# A minibinder against a FAS1-like dehydratase domain

The starting design is a 64-residue minibinder that lays its third strand along a target strand, extending the sheet, while its first helix rests on a neighbouring, largely hydrophobic patch. The target is a FAS1-like dehydratase domain-containing protein from Actinomycetes. All structures and binding outcomes here come from computation, and none has been measured.

Target sequence: MVAPDLVGRKFLGTQTQRVNQSVLAAFTTSIGENPDTQISQLPTFPICFTLNEAERIAPELGLDWSRVVHGDQRFIHHRFLKIDEEVRADSEIEAVKSMAGNEILTLRSDLFVGDELVTSTWSTLVFRGQQ

Starting design: LSRAYAPINRGLAAGEETIEAEDVVVDVDGRRWLEIAPVRQYRDPDSSPDIIVIDIHFEYIPLN

Backbone model:
Amino acid sequence: MVAPDLVGRKFLGTQTQRVNQSVLAAFTTSIGENPDTQISQLPTFPICFTLNEAERIAPELGLDWSRVVHGDQRFIHHRFLKIDEEVRADSEIEAVKSMAGNEILTLRSDLFVGDELVTSTWSTLVFRGQQ
Amino acid sequence: LSRAYAPINRGLAAGEETIEAEDVVVDVDGRRWLEIAPVRQYRDPDSSPDIIVIDIHFEYIPLN
Repeated sequence: MVAPDLVGRKFLGTQTQRVNQSVLAAFTTSIGENPDTQISQLPTFPICFTLNEAERIAPELGLDWSRVVHGDQRFIHHRFLKIDEEVRADSEIEAVKSMAGNEILTLRSDLFVGDELVTSTWSTLVFRGQQ
Repeated sequence: LSRAYAPINRGLAAGEETIEAEDVVVDVDGRRWLEIAPVRQYRDPDSSPDIIVIDIHFEYIPLN
């Protein structure tokens, strides 16, 4: 399981992801919405840029992505993303807890467009252990 | 992605809150579960700028 010294560990984004129509369409389809839905109507859209970060980070922490379930999710929007913006995610492990044989990770990700913080996210992910 | 991510922003008044929930069947550890995910949308009138907060809490009920 993940070492407890990981709290505060940062994963700074060196690559941006473009907010393009294909990303938006894939997201809206995956949640059962019309592909023509505007980003400003989809307050959960930023998960596209942060859940992939969690998936990339999990094996570095010794966590098995195949055993993950979502526990809690928070978004705080300062504004909504726009088509054609380049988004960078800077992530930090905010908490790691062991509970009832599970490992519980809270990953904070801040989404930037240039130097502007657009959205902060907190994902609480439960990695189920062998029980 | 869970359909818990489907709630639509309808334009909240300052201090206004909405709660929407969707139930989805998911497979976890070779079992089927009902995933219940209430989504709270809240516009905080005390923050500058006006901040929209989204909270989702996921619960799992086994379907055996």

Binder Ile52, Ile54, Ile56 and Phe58 form backbone hydrogen bonds with target His77, Phe75, Gln73 and Gly71, respectively. The binder's helix covers target Ile31, Pro43, Thr44 and Ile47, and binder Asp29 forms salt bridges with target Arg67 and Arg128.

## The paired strand and flanking loops

What does V28A + I51A do to the starting design?

Prediction: A large gain, making this the current lead. Binder Val28 packed against target Val69 and Arg128, whereas Ala28 only grazes Ser66 and Arg67. Binder Ala51 likewise sits more lightly on target His78. Binder Ser48 gains a hydrogen bond to that histidine, while Asp29 loses its bridge to target Arg128. Smaller side chains may let the loops settle better, though neither change is tested alone.

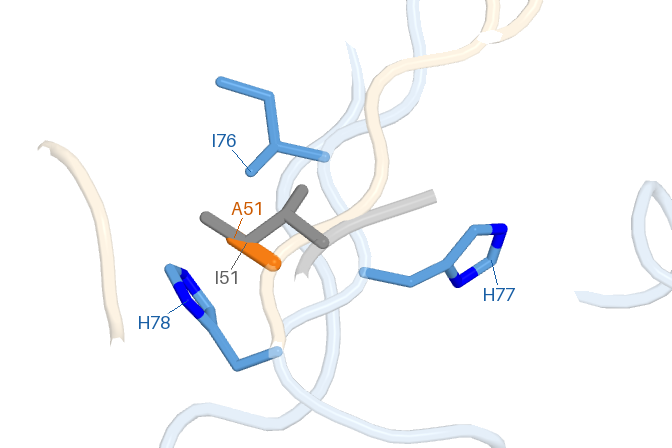
I51A beside target Ile76, His77 and His78, with the old side chain gray, the new one orange and target residues blue. Dashes in these pictures mark polar contacts in a single prediction; a bond that most other predictions lack is treated as absent in the text.

How does S2A + A13G + D50G + F58L fare?

Prediction: Binding is far weaker. The binder cannot be placed reliably, so its new contacts are unknown. Previously, binder Ala13 lay against target Gln41, and binder Phe58 against target His70 and Gly71. Added glycine flexibility or the missing ring could be responsible.

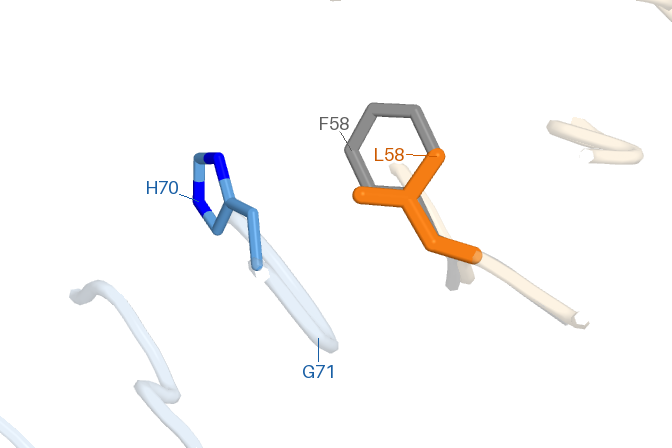
F58L beside target His70 and Gly71.

What follows from S48D?

Prediction: Little difference, and the current lead stays. Like serine, binder Asp48 rests against target His78 and hydrogen-bonds to it, so either small polar side chain seems suitable. Binder Ala51 also settles against that histidine.

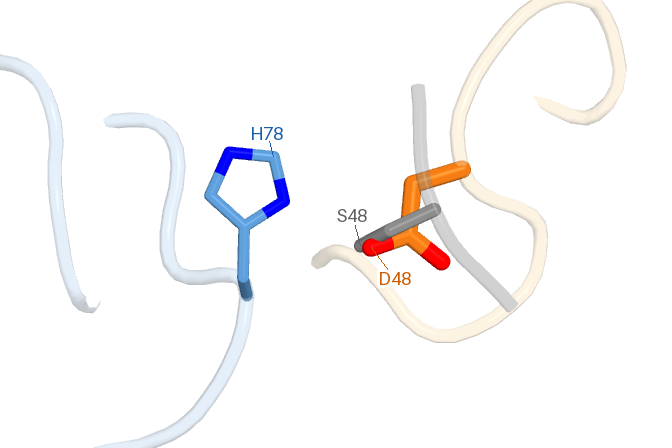
S48D next to target His78.

What happens with I52H + F58L?

Prediction: A large loss. Binder His52 keeps the backbone bond to target His77 but gives up isoleucine's packing against target Phe80. Binder Leu58 still touches target His70 and Gly71 but loses the backbone bond to Gly71. Both ends of the pairing appear loosened, and either could account for the loss.

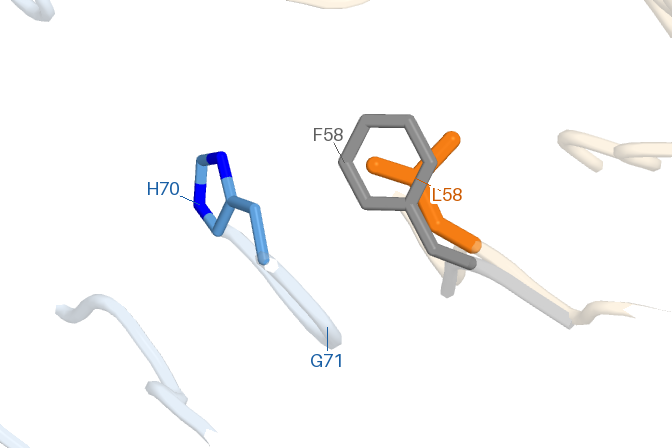
F58L with target His70 and Gly71.

## The helix and the surrounding loops and strands

How does A13L + S47Y compare with the current lead?

Prediction: Binding is weaker. Binder Leu13 still meets target Gln41, and binder Tyr47 makes fuller contact with target Ile76, but binder Ala6 loses its packing against target Ile31. The added bulk may shift the helix.

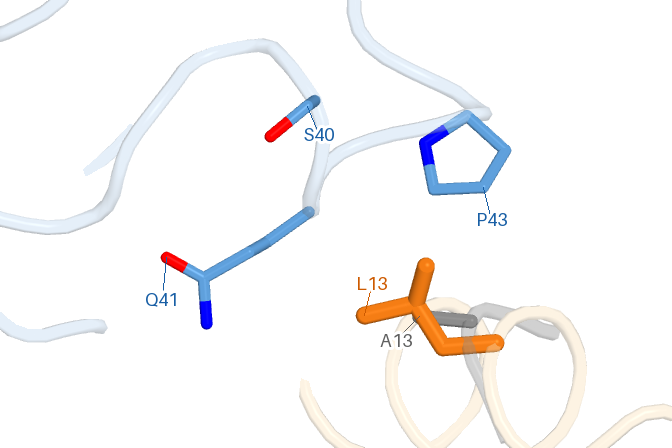
A13L near target Ser40, Gln41 and Pro43.

What does D46E do?

Prediction: Binding is about level. Neither acid at this binder loop position holds a lasting contact with the target, so the extra length probably has nothing to act on.

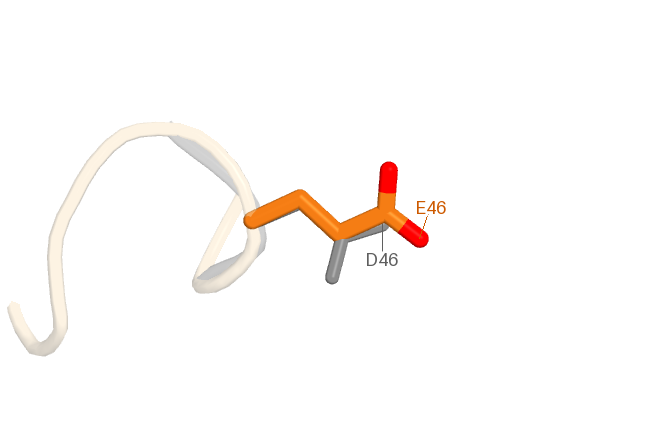
D46E, with no target residue close enough to draw.

What comes of A13N?

Prediction: A large loss. Binder Ala13 packed against target Gln41, while asparagine finds no stable partner, although binder Tyr5 gains contact with target Ile47. Asparagine is more polar and less suited to helices, which may explain the cost.

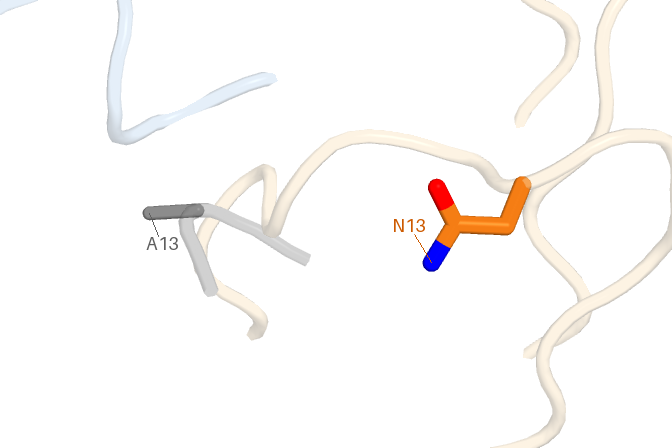
A13N, with the old binder laid onto the new pose and no target residue near enough to show.

Where does R3A + A28I + D55E + F58N leave binding?

Prediction: Weaker than in the current lead. Binder Ala3 only brushes target Ile31, where arginine packed. Binder Asn58 hydrogen-bonds to the backbone of target His70 and Gly71 but loses the ring's packing against His70. Binder Ile28 restores contact with target Val69 and Arg128, and binder Glu55 keeps the bridge to target Arg74. Reduced packing may outweigh the additions, but the changes cannot be separated.

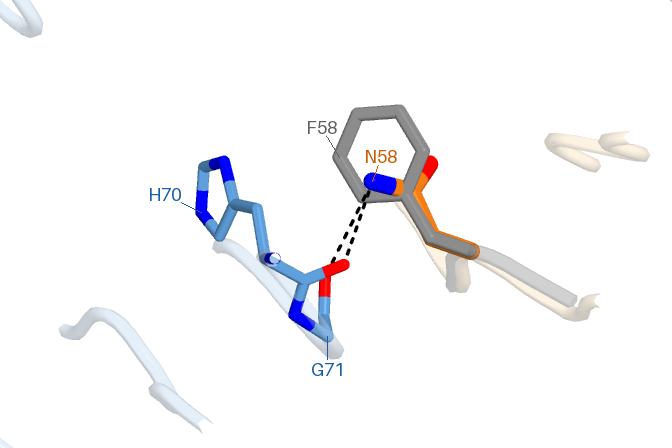
F58N beside target His70 and Gly71.

What is the effect of G11A?

Prediction: A gain, and this design becomes the current lead. Neither residue at binder position 11 keeps in contact with the target, though binder Tyr5 now packs against target Ile47. Alanine favors a helix more than glycine does, so the benefit may come from a steadier helix.

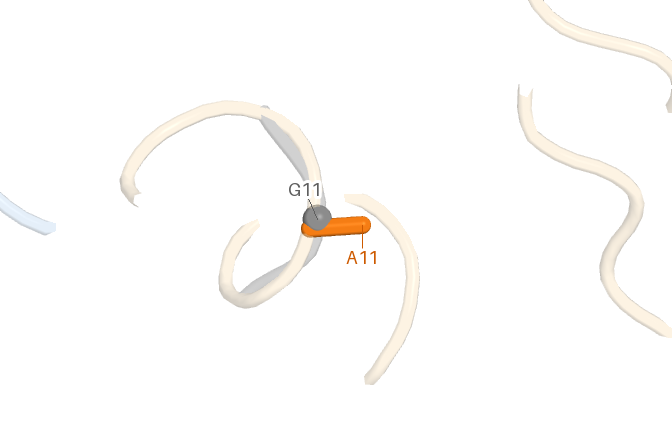
G11A, with no target residue within drawing range.

How does V26E fare?

Prediction: No appreciable shift, so the change is not kept. This position on the binder's first strand has no persistent target partner before or after, and appears to tolerate a charge.

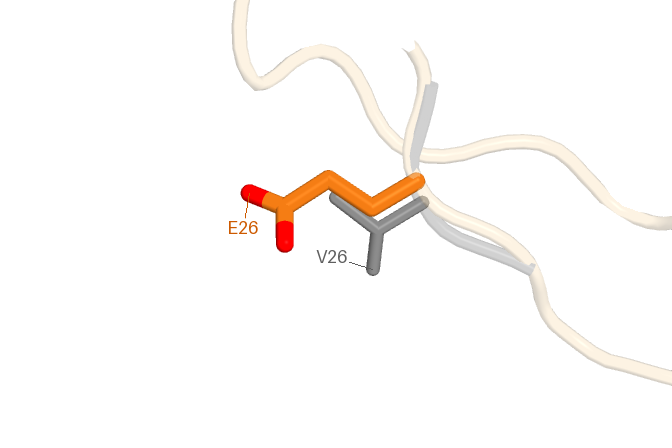
V26E, with no target residue near enough to show.

What does R10Y + R31E bring?

Prediction: Much weaker binding. Binder Arg10 formed a salt bridge with target Glu33, which uncharged tyrosine cannot replace. Binder position 31 has no lasting target contact either way, and binder Ser48 loses its hold on target His78. The broken bridge is a plausible cause, although the charge reversal at 31 may contribute.

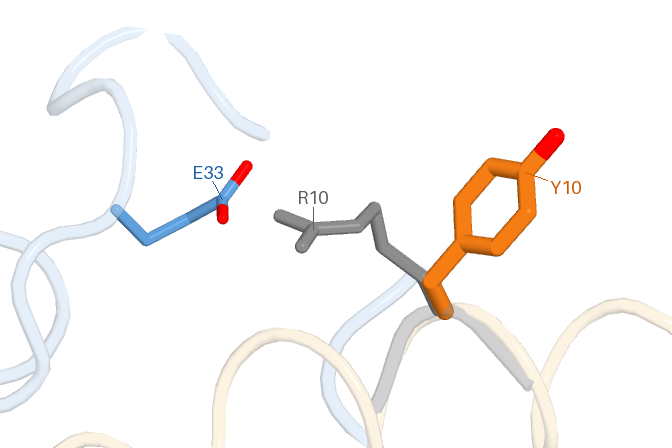
R10Y with target Glu33.

What happens with P7A?

Prediction: A loss. Neither residue steadily touches the target, so contacts do not explain it. Proline may help shape the early part of the binder's helix.

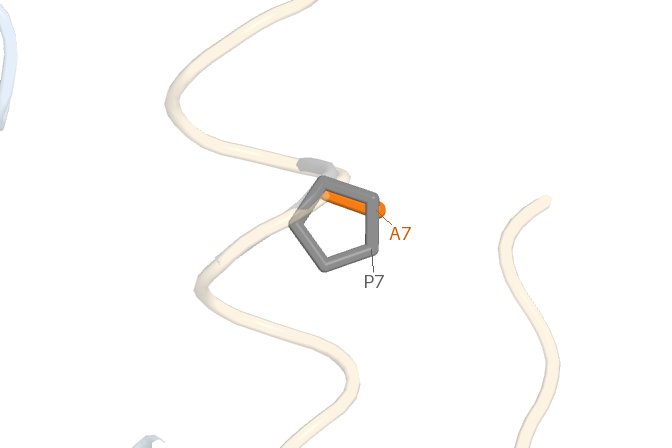
P7A, with no target residue close enough to draw.

How does S2E affect binding?

Prediction: It is far weaker. Binder Ser2 grazed target Ile31, while glutamate finds no regular partner. Binder Leu1 and Ala6 lose packing against target Ile47 and Glu33, respectively, and binder Ser48 loses its hydrogen bond to target His78. A longer, charged side chain may unsettle the binder's N-terminus beside this hydrophobic patch.

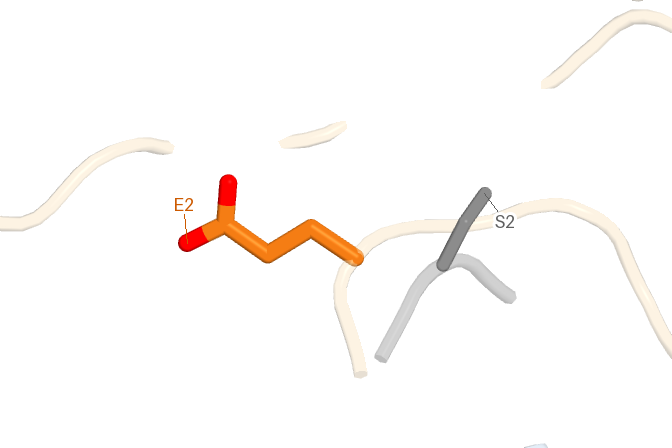
S2E, with no target residue within drawing range.

## The aromatic contacts and the interface rim

What follows from Y5F + V26E?

Prediction: Essentially unchanged binding, and the current lead stands. Binder Phe5 retains tyrosine's packing against target Ile31, Thr44 and Ile47, though not His70, while binder Glu26 again has no steady partner. The ring appears sufficient without its hydroxyl.

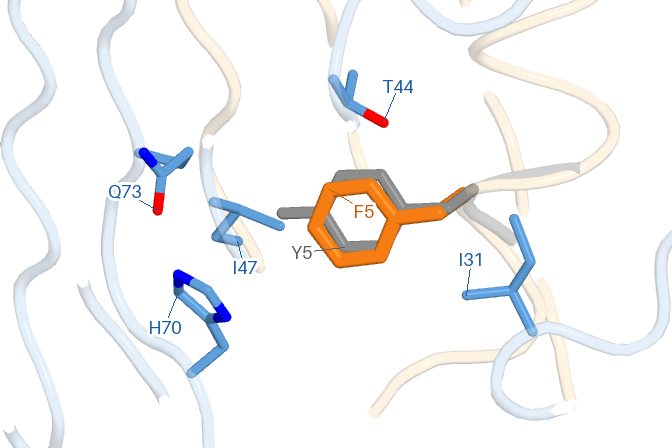
Y5F among target Ile31, Thr44, Ile47, His70 and Gln73.

What comes of Y5F + P38H + S48D + Y60F?

Prediction: Binding is stronger, and all four changes pass into the current lead. Binder Phe5 and Asp48 preserve their predecessors' contacts, and binder position 38 remains without a stable target partner. Binder Phe60 stays against target Val69 but loses the hydrogen bond to the backbone of target His70. Binder Ala28 and Ala51 now pack against target Arg67 and His78, respectively. The earlier neutral designs containing Y5F or S48D point toward P38H, Y60F or the combination, without singling one out.

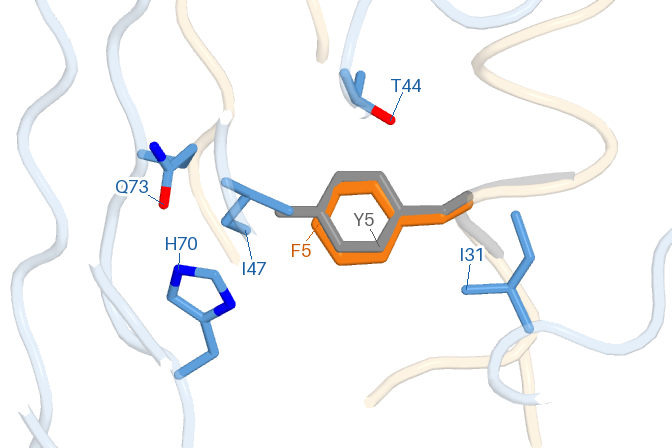
Y5F with target Ile31, Thr44, Ile47, His70 and Gln73.

What does R31Q do?

Prediction: Neither gain nor loss. Binder position 31 has no sustained target contact with either side chain, and its positive charge seems dispensable. This adds suspicion to R10Y in the earlier pair, although glutamine does not test a negative charge.

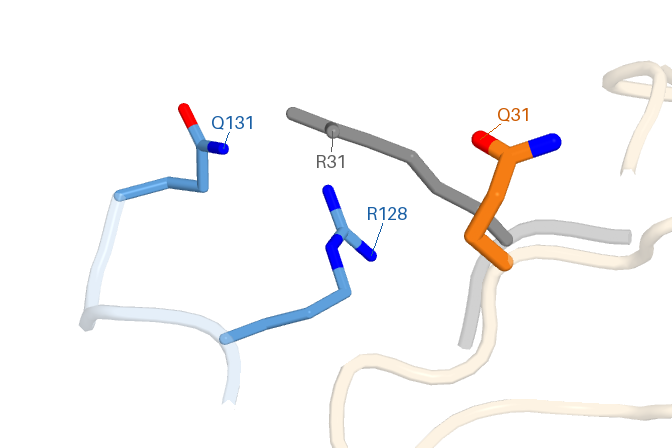
R31Q near target Arg128 and Gln131.

How does S2F + A6G + A51R + D55E compare?

Prediction: A loss. Binder Arg51 adds packing against target Ile76, and binder Glu55 keeps the bridge to target Arg74. However, binder Gly6 only skims target Ile31 and Glu33, where alanine packed, and binder Phe2 touches target Ile31 as lightly as serine did. Binder Leu1, Arg3 and Phe5 also shed contacts, suggesting a less well seated helix, though no single change can be blamed.

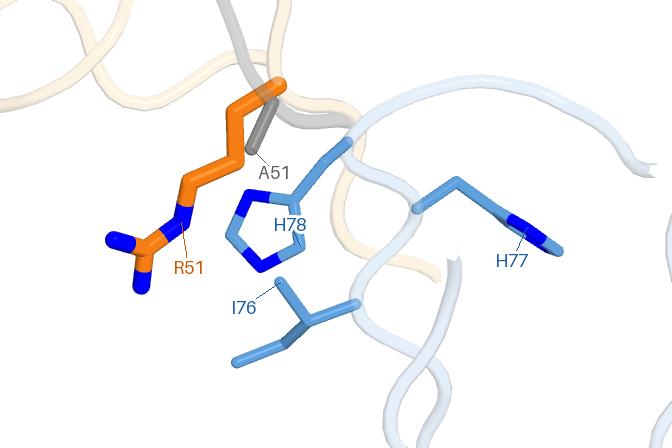
A51R beside target Ile76, His77 and His78.

What is the effect of D50L?

Prediction: Much the same binding, so the current lead stays. Either side chain at binder position 50 merely brushes target His77 and His78, probably too lightly for its chemistry to matter.

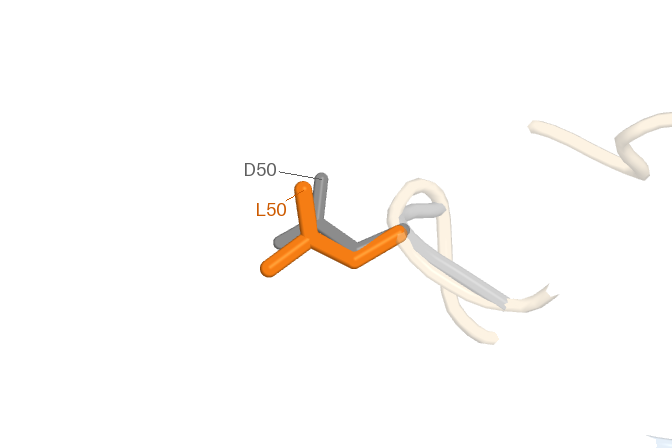
D50L, with no target residue near enough to show.

## The whole interface

The best design carries Y5F + G11A + V28A + P38H + S48D + I51A + Y60F. Its predicted binding is far stronger than the starting design's, and its interface is modelled with confidence.

Final design: LSRAFAPINRALAAGEETIEAEDVVVDADGRRWLEIAHVRQYRDPDSDPDAIVIDIHFEFIPLN

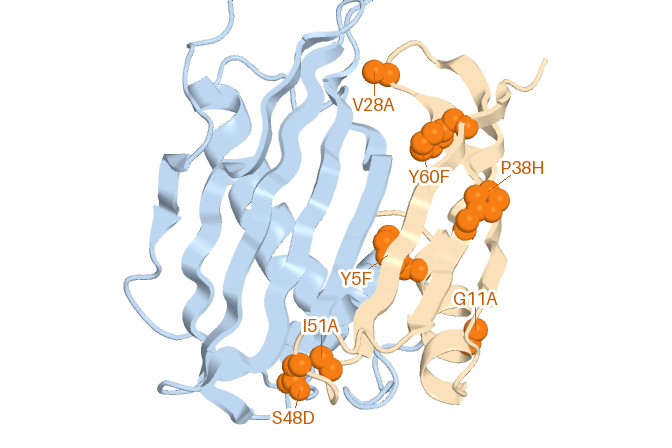
The final complex, with the target pale blue, the binder pale orange and side chains that differ from the start as orange spheres.

What does this target want from a binder?

The predictions favor a strand paired with target Gly71 through His77, carrying hydrophobic Ile52, Ile54 and Ile56, aromatic rings at 58 and 60, and an acid at 55 facing target Arg74. Every design replacing binder Phe58 loses ground, though always alongside other changes.

On the binder's helix, they favor an aromatic ring at 5 against target Ile31 and Ile47, Asn9 hydrogen-bonded to target Thr44, Arg10 opposite target Glu33, and alanines at 6, 11 and 13. In the binder's loops, they favor alanines at 28 and 51, taken together, and serine or aspartate at 48 for target His78.

The clearest binder changes to avoid are S2E, P7A and A13N, each a predicted loss on its own. Binder positions 26, 46 and 50 appear more forgiving.